Antibody variants against a fructose-specific EIIA domain

A binder at this site faces a mixed surface: exposed leucines and isoleucines lie among charged and polar groups on helices and loops. Covering nonpolar side chains is generally favorable, but polar groups that lose their water need new partners. The target is the PTS EIIA type-2 domain of the PTS system fructose-specific EIIABC component from Mycoplasma pneumoniae, and the binder is an antibody Fv.

Target sequence: PLLSAELFFNWTAKDFKDKTSFLKQACRVLQDKNCIKEEQIALTALKEREAQITTGIMSKLALPHMQSATVLKPFVAVFKVNNVDWQSLDNQPVKLIFLIGVPKDQGNLHLEFISQFSKLMLQDEFANKVPNIRSFNGLINLIDSF

Starting design: VH: QVQLQESGPGLVKPSETLSLTCTVSGFSLTSSLGHWVRQAPGKGLEWLGVITYSGQTLYNTPFTSRLTISVDTSKNQFSLKLSSVTAADTAVYYCARTHRLAFDHWGQGTLVTVSS VL: EIVLTQSPDFQSVTPKEKVTITCRASQSVFLSIHWYQQKPDQSPKLLIKHDSKLASGIPSRFSGSGSGTDFTLTINSLEAEDAATYYCQQNLFILSTFGQGTKLEIK

A model of the two together, with the target as the first chain:
Amino acid sequence: PLLSAELFFNWTAKDFKDKTSFLKQACRVLQDKNCIKEEQIALTALKEREAQITTGIMSKLALPHMQSATVLKPFVAVFKVNNVDWQSLDNQPVKLIFLIGVPKDQGNLHLEFISQFSKLMLQDEFANKVPNIRSFNGLINLIDSF
Amino acid sequence: QVQLQESGPGLVKPSETLSLTCTVSGFSLTSSLGHWVRQAPGKGLEWLGVITYSGQTLYNTPFTSRLTISVDTSKNQFSLKLSSVTAADTAVYYCARTHRLAFDHWGQGTLVTVSS
Amino acid sequence: EIVLTQSPDFQSVTPKEKVTITCRASQSVFLSIHWYQQKPDQSPKLLIKHDSKLASGIPSRFSGSGSGTDFTLTINSLEAEDAATYYCQQNLFILSTFGQGTKLEIK
Repeated sequence: PLLSAELFFNWTAKDFKDKTSFLKQACRVLQDKNCIKEEQIALTALKEREAQITTGIMSKLALPHMQSATVLKPFVAVFKVNNVDWQSLDNQPVKLIFLIGVPKDQGNLHLEFISQFSKLMLQDEFANKVPNIRSFNGLINLIDSF
Repeated sequence: QVQLQESGPGLVKPSETLSLTCTVSGFSLTSSLGHWVRQAPGKGLEWLGVITYSGQTLYNTPFTSRLTISVDTSKNQFSLKLSSVTAADTAVYYCARTHRLAFDHWGQGTLVTVSS
Repeated sequence: EIVLTQSPDFQSVTPKEKVTITCRASQSVFLSIHWYQQKPDQSPKLLIKHDSKLASGIPSRFSGSGSGTDFTLTINSLEAEDAATYYCQQNLFILSTFGQGTKLEIK
């Protein structure tokens, strides 16, 4: 599984004025954690993906993702935030962000994760509970109960 | 009660622009997506495109050069313009909304005929 | 881009029979398949959402199944009112694709 406690960040005490300011800080931290080589390359890739269409597809969650040479190994980083405007499809701010990175030649691994997770999101009970998880163990327990 | 209704001219001359408006009630376009789907006589359903409340659009590939979808959330309306029409664009045009990506409500449809 | 191919295009069916319609995707479906029924001169009507869940008000004789690239709509004990055209649909996020349709007529 790509989820790990080391890449779960409780950022509810931080204020982000927009999606870009969040992504900048996330990329800095991911570089510090050796998930990516160069934060600016990651930021550009994530912004280009978001510009196509928002990854805030439902229920206060966002799934920013990239396939980039700057990614060292496939990862999923989870950020609990205090209502960041993601221009989500349902016009709701996001409370939980799953940032996904895969190396350039790793096929569609990120899409497999997004697909499996999005299928969980189609279930109303999961979609209503997941934005309110408070810890990594809380997230894992919720996922396992489905 | 959720309702969508298409309006606009039923006859359009070749090479001109087809223009339709969808008026919605019972839900808000500030939190929902507006889709257009068409169906040529005797043919299947063809998805045309979608617009978000913030103005982001996705269009079906064959239509990217001719299709414009716009939204006015204050009027609960979204619209379609299809330029340079031909007889092949004769169809029933539907507006629709999705809930969790399934088309759960559709307008009645409006026939637009492209003819001299 | 995913192409959805339904089979058969047309089927003449007998009441009370079990009818199976297939939808095959050109590559693994990103999320799920939805099914719609359309009677003559009517708007499409959602039957099955998310592969197998009945939409509100749909009789239990309808069921959906499948995963990956192969999906099936089943009508157990067909009724005359089920004569219609059926479409499958998938999403890549909000980008939608419909199958070409399957028309059922009563013998």

Binder residues are marked HC (heavy chain) or LC (light chain), and unmarked residues belong to the target. Numbering runs sequentially along each chain, without an antibody numbering scheme. All structures and outcomes here are computed rather than measured, so real binding may differ.

What is the expected effect on binding of mutating LC serine 32 to isoleucine?

Prediction: Enhanced binding, and the variant becomes the running best. In CDR-L1, serine only grazes Leu122, whereas isoleucine lies against Ser118, Lys119 and Leu122. The larger nonpolar side chain probably fills space along this target helix.

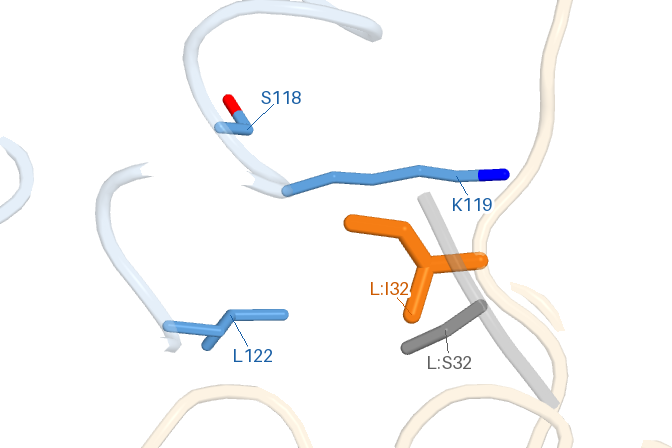
LC serine 32 (gray, old) to isoleucine (orange, new), with target Ser118, Lys119 and Leu122 in blue. These views use one predicted model apiece and draw its polar contacts as dashes; the text follows the consensus of the predictions, so the two can differ.

Claim: mutating LC histidine 50 to lysine gives a better predicted binder than the running best. Agree or disagree?

Prediction: Disagree; it binds far worse, so histidine stays. Both residues contact Leu122 from CDR-L2, and lysine adds a hydrogen bond to its backbone. However, HC Arg100 loses its own bond to that backbone, and HC Leu101 leaves Leu122. Lysine may be displacing its neighbors.

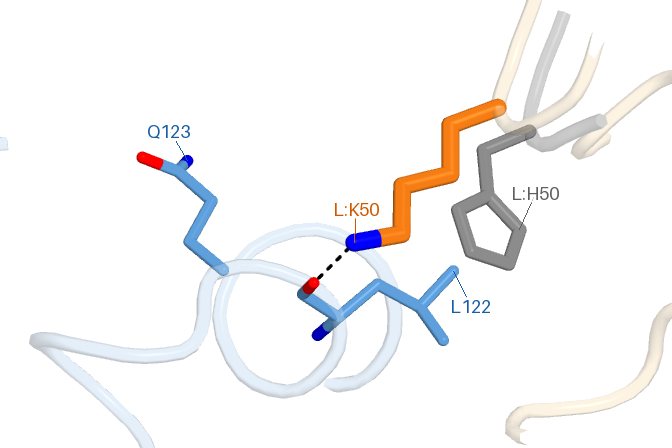
LC histidine 50 to lysine, with target Leu122 and Gln123.

Does the HC serine 54 to asparagine variant bind less well than the running best?

Prediction: Yes, less well, and it is dropped. Either residue in CDR-H2 merely brushes Gln87, but nearby HC Tyr53 loses its packing on Gln87, and HC Gln56 trades contacts with Glu50 and Ile53 for a bond to the Gln87 backbone. The cost appears to be indirect.

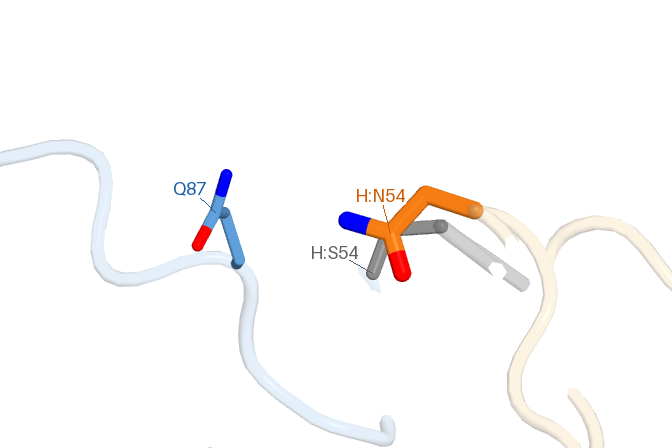
HC serine 54 to asparagine, with target Gln87.

How is mutating HC tyrosine 53 to asparagine expected to affect binding?

Prediction: Diminished binding, so tyrosine stays. This CDR-H2 tyrosine rests on Gln87 and Asn91 and hydrogen bonds to Asn91. Asparagine keeps the bond but loses the packing, and the HC Thr30 backbone lets go of Asn91. The ring seems to supply something a hydrogen bond alone cannot.

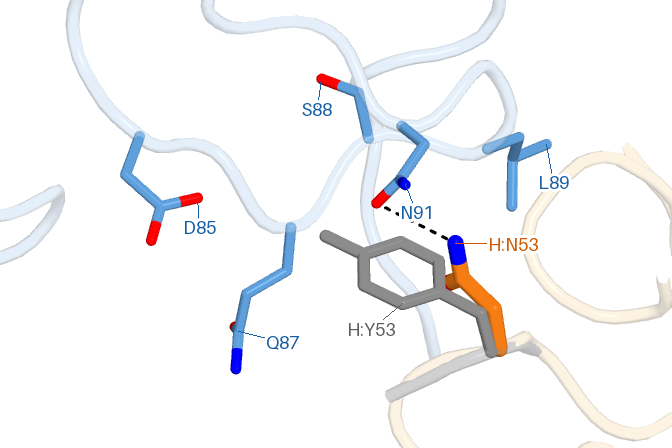
HC tyrosine 53 to asparagine, with target Gln87, Leu89 and Asn91.

Claim: the LC phenylalanine 93 to leucine variant outperforms the running best. Agree or disagree?

Prediction: Agree, it binds better and is carried forward. Phenylalanine in CDR-L3 reaches Arg49, Thr55, Ile57, His65 and Ile114, while leucine settles against Leu111 and Ile114. A compact aliphatic match may suit this spot better than a ring in partly polar surroundings.

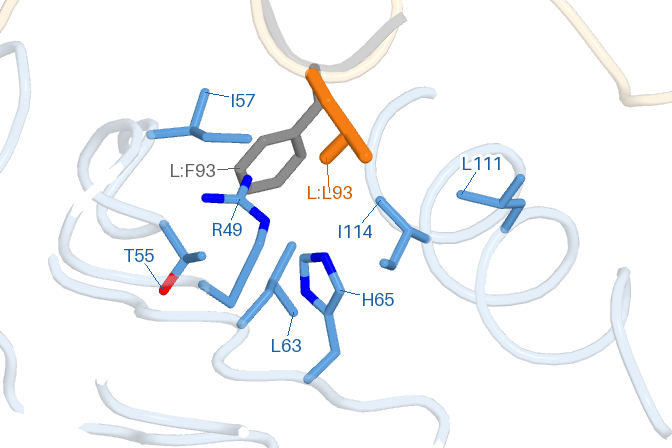
LC phenylalanine 93 to leucine, with target Arg49, Ile57, His65, Leu111 and Ile114.

Does a variant combining HC serine 32 to tyrosine with LC phenylalanine 30 to asparagine bind less well than the running best?

Prediction: No, about as well, and neither mutation is kept. In CDR-H1, tyrosine skims Leu89 just as serine does. In CDR-L1, asparagine retains the backbone bond to Ser115 and exchanges packing on Glu112 for a hydrogen bond to Lys119, plausibly an even trade.

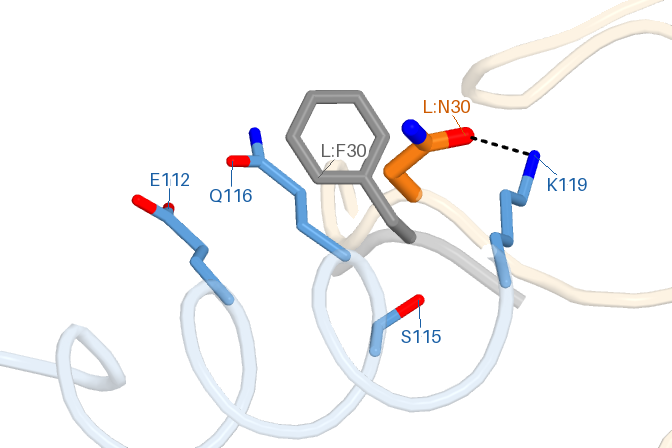
LC phenylalanine 30 to asparagine, with target Glu112, Ser115 and Lys119.

In brief, what should mutating HC glutamine 56 to leucine do to binding?

Prediction: Diminish it greatly, so glutamine stays. From CDR-H2, glutamine hydrogen bonds to the backbone of Glu50 and Thr54 while lying against Ile53. Leucine's side chain cannot form those bonds and makes only glancing contacts, which probably explains much of the loss.

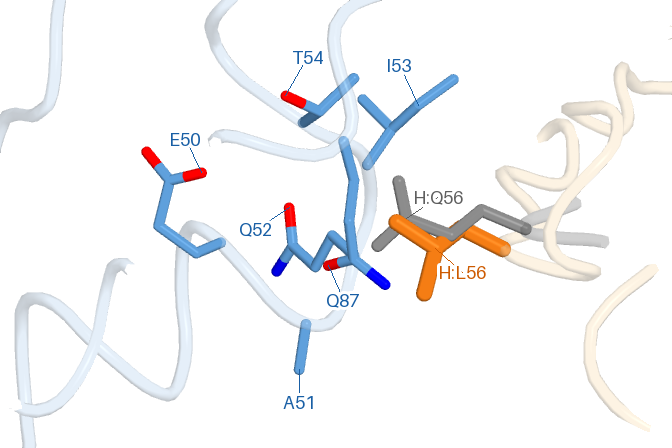
HC glutamine 56 to leucine, with target Glu50, Ile53 and Thr54.

Claim: mutating HC tyrosine 53 to threonine improves on the running best. Agree or disagree?

Prediction: Disagree; it binds far worse and is discarded. Threonine loses both the ring's packing and its hydrogen bond to Asn91, and the HC Thr30 bond disappears again. Asparagine, which keeps its own bond to Asn91, costs less, suggesting that packing and hydrogen bonding both count here.

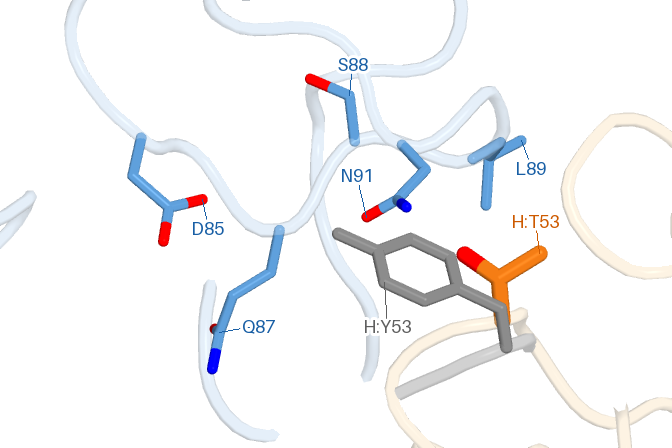
HC tyrosine 53 to threonine, with target Gln87, Ser88, Leu89 and Asn91.

With LC phenylalanine 30 to asparagine alone, does the design bind less well than the running best?

Prediction: No, about equally, and the running best stands. Asparagine bonds to Lys119, and through its backbone to Glu112 and Ser115. The polar gains may be offset by losing the ring's packing and the bond from HC Arg100 to the Met121 backbone.

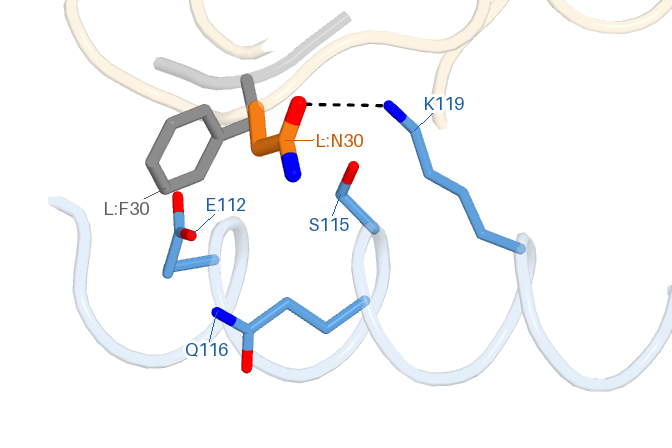
LC phenylalanine 30 to asparagine, with target Glu112, Ser115, Gln116 and Lys119.

What effect on binding is expected from mutating LC lysine 53 to methionine?

Prediction: Probably diminished binding, so lysine stays. This CDR-L2 lysine sits at the edge of Leu122, and methionine makes no lasting contact with the target. The contacts do not explain the likely decline.

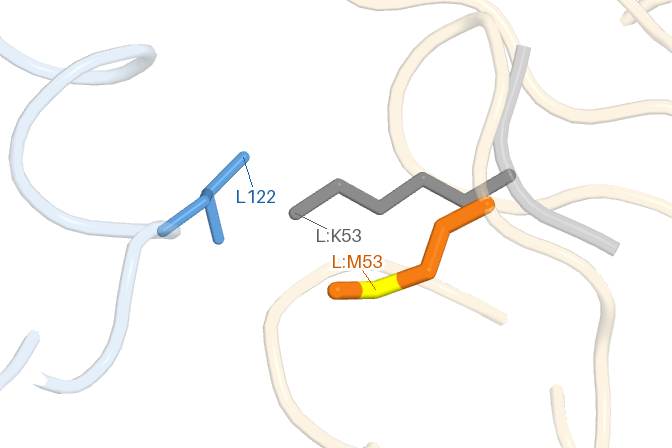
LC lysine 53 to methionine, with target Leu122.

Claim: pairing HC leucine 33 to alanine with LC isoleucine 94 to glycine beats the running best. Agree or disagree?

Prediction: Agree, it binds better, and both mutations are kept. The CDR-H1 leucine's packing on Leu89 fades, and the CDR-L3 isoleucine's contacts with Ile53 and Leu89 vanish. Meanwhile, HC Arg100 gains contact with Met58 and HC Leu101 with Ile57. Less bulk may let CDR-H3 settle against the target, though neither mutation can be credited alone.

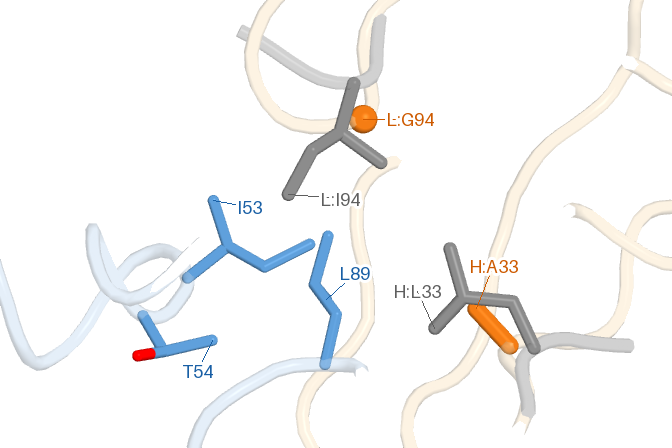
HC leucine 33 to alanine and LC isoleucine 94 to glycine, with target Ile53, Thr54 and Leu89.

Does the HC serine 31 to tyrosine variant bind less well than the running best?

Prediction: No, about as well, and serine stays. This CDR-H1 serine lightly touches Leu89, Asp90 and Asn91, while tyrosine leans on Asn91. Extra contact with this polar loop residue apparently adds little.

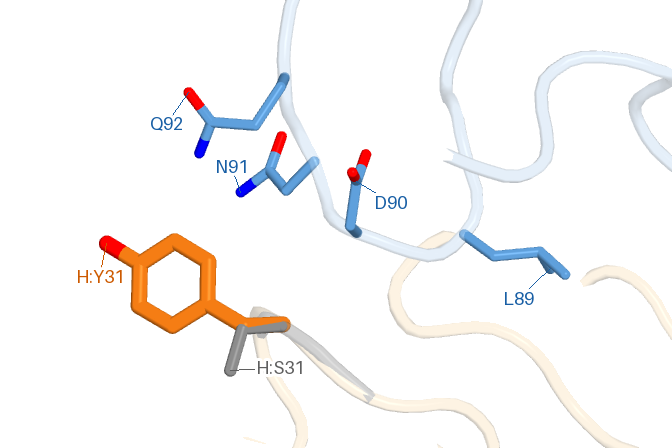
HC serine 31 to tyrosine, with target Leu89, Asp90 and Asn91.

What is the expected effect of mutating HC threonine 52 to tyrosine together with LC isoleucine 32 to serine?

Prediction: Greatly diminished binding, and both are dropped. In the running best, the CDR-H2 threonine sits against Ile53 and Leu89, and the isoleucine covers Ser118, Lys119 and Leu122. The variant cannot be placed reliably on the target, so its contacts are unknown. Serine has already fared worse at LC position 32, and tyrosine may crowd its site, but their shares cannot be separated.

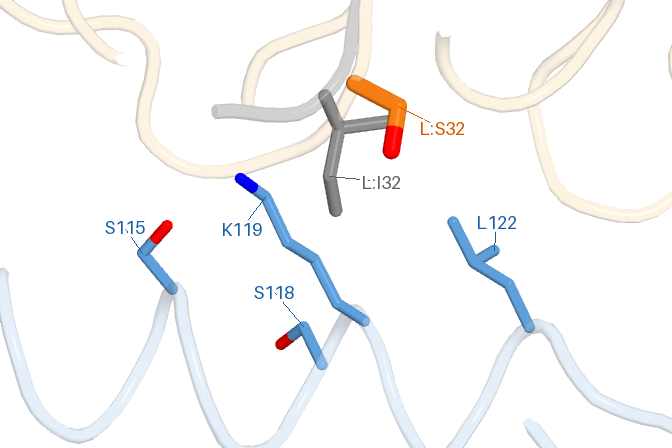
LC isoleucine 32 to serine, with target Ser118, Lys119 and Leu122.

Claim: HC threonine 98 to glutamate plus LC phenylalanine 30 to asparagine improves on the running best. Agree or disagree?

Prediction: Agree, it binds better, and both carry forward. In CDR-H3, threonine has no stable target contact and glutamate only grazes Leu89. Asparagine replaces a faint touch on Leu111 with a hydrogen bond to Lys119 and a backbone bond to Ser115, and the LC Leu31 backbone also engages Lys119. These bonds may help, but the asparagine mutation is neutral in an earlier background, so the gain belongs to the pair.

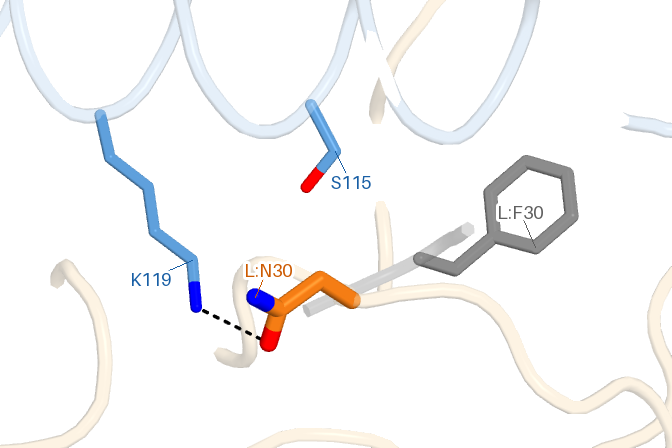
LC phenylalanine 30 to asparagine, with the old binder laid onto the new pose beside target Ser115 and Lys119.

With HC serine 32 to tyrosine alone, does the design bind less well than the running best?

Prediction: No, it binds slightly better and becomes the running best. Both side chains only skim Leu89, so the contacts offer no explanation for the small gain.

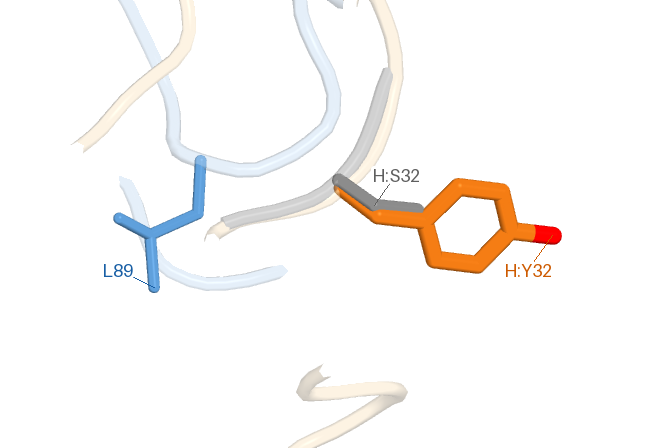
HC serine 32 to tyrosine, with target Leu89.

How is mutating HC leucine 58 to phenylalanine expected to affect binding?

Prediction: Diminished binding, so leucine stays. The ring keeps this CDR-H2 position's contact with Ile53 and adds Thr54. Despite other gains nearby, HC Thr52 comes away from Ile53 and Leu89, and HC Tyr53 from Gln87. The added bulk seems to unseat the rest of the loop.

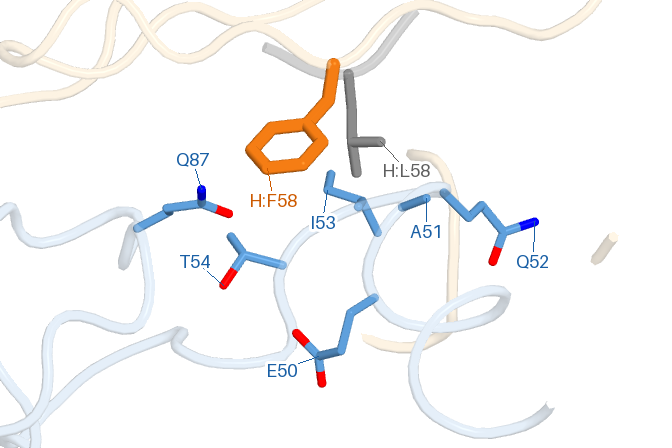
HC leucine 58 to phenylalanine, with the old binder laid onto the new pose beside target Ile53, Thr54 and Gln87.

Claim: HC phenylalanine 103 to leucine with LC leucine 31 to proline outperforms the running best. Agree or disagree?

Prediction: Disagree; it is about equal, and neither is kept. The CDR-H3 position has no steady hold on the target with either residue, and proline in CDR-L1 preserves leucine's backbone bond to Lys119. That bond presumably uses the carbonyl, which proline also offers.

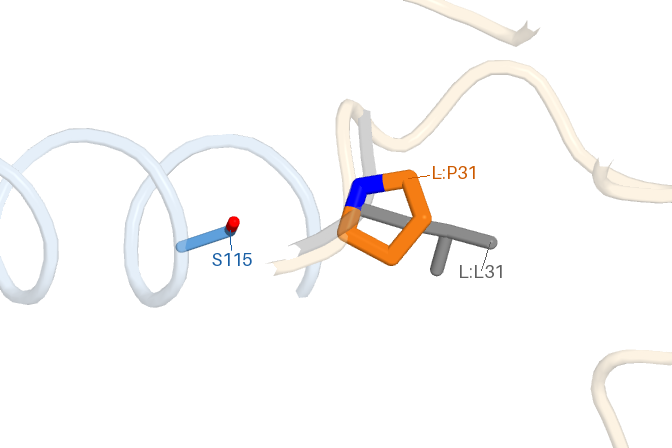
LC leucine 31 to proline, with target Ser115.

Does the HC tyrosine 32 to leucine variant bind less well than the running best?

Prediction: Yes, less well, so tyrosine stays. Leucine, like tyrosine and serine, hardly reaches Leu89. Contacts shift elsewhere: HC Tyr53 gains Ser88 and Leu89, while HC Arg100 loses its bond to Ser59 and its packing on Leu122. This position may act indirectly, through the arrangement of neighboring loops.

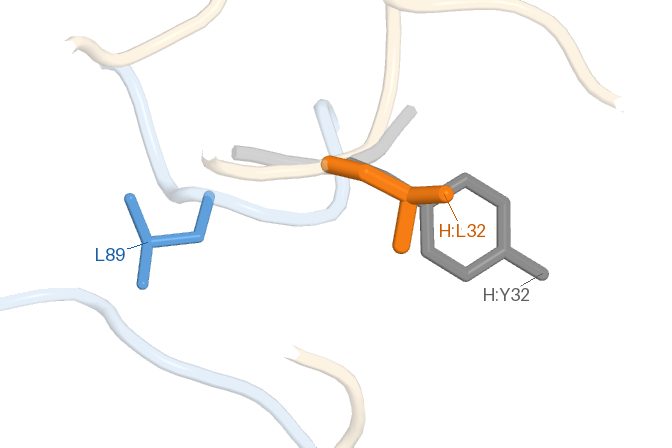
HC tyrosine 32 to leucine, with target Leu89.

The best design overall differs from the start by HC Tyr32, HC Ala33, HC Glu98, LC Asn30, LC Ile32, LC Leu93 and LC Gly94. It is predicted to bind far better than the starting design, and its interface is modelled with confidence.

Final sequence: VH: QVQLQESGPGLVKPSETLSLTCTVSGFSLTSYAGHWVRQAPGKGLEWLGVITYSGQTLYNTPFTSRLTISVDTSKNQFSLKLSSVTAADTAVYYCAREHRLAFDHWGQGTLVTVSS VL: EIVLTQSPDFQSVTPKEKVTITCRASQSVNLIIHWYQQKPDQSPKLLIKHDSKLASGIPSRFSGSGSGTDFTLTINSLEAEDAATYYCQQNLLGLSTFGQGTKLEIK

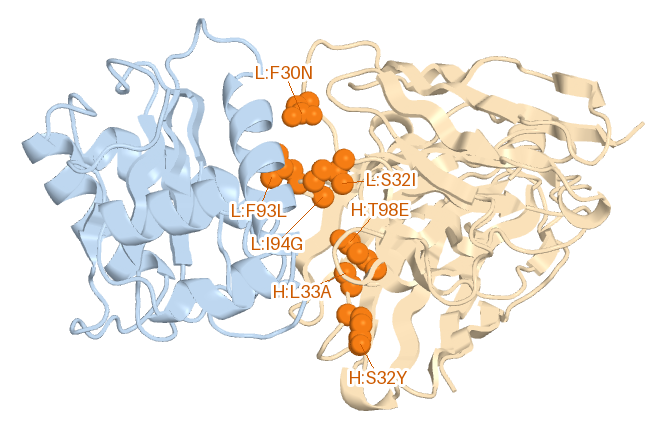
The whole final complex, with the target pale blue, the binder pale orange and side chains that differ from the start as orange spheres.

Along the target's helical face from Leu111 to Leu122, the predictions favor aliphatic side chains: LC Ile32 against Ser118, Lys119 and Leu122, and LC Leu93 against Ile114. Polar partners surround them in the final model. LC Asn30 hydrogen bonds to Lys119, LC Asp51 forms a salt bridge with it, and HC Arg100 pairs with Asp124 while bonding to Ser59 and the Leu122 backbone. Beside Leu122, LC His50 is strongly preferred to lysine.

At the target loops around Ile53 and Gln87 to Asn91, the predictions favor side chains that both pack and hydrogen bond, namely HC Tyr53 and HC Gln56. Modest sizes suit their neighbors HC Thr52, HC Ser54 and HC Leu58. HC Ala33 with LC Gly94, and HC Glu98 with LC Asn30, are favored as pairs, and tyrosine has a slight edge over serine at HC position 32.

The predictions argue against removing the HC Tyr53 ring, replacing the HC Gln56 amide with a nonpolar group, or enlarging HC Ser54 or HC Leu58. A new contact at this site tends not to pay when it costs neighboring residues their established ones.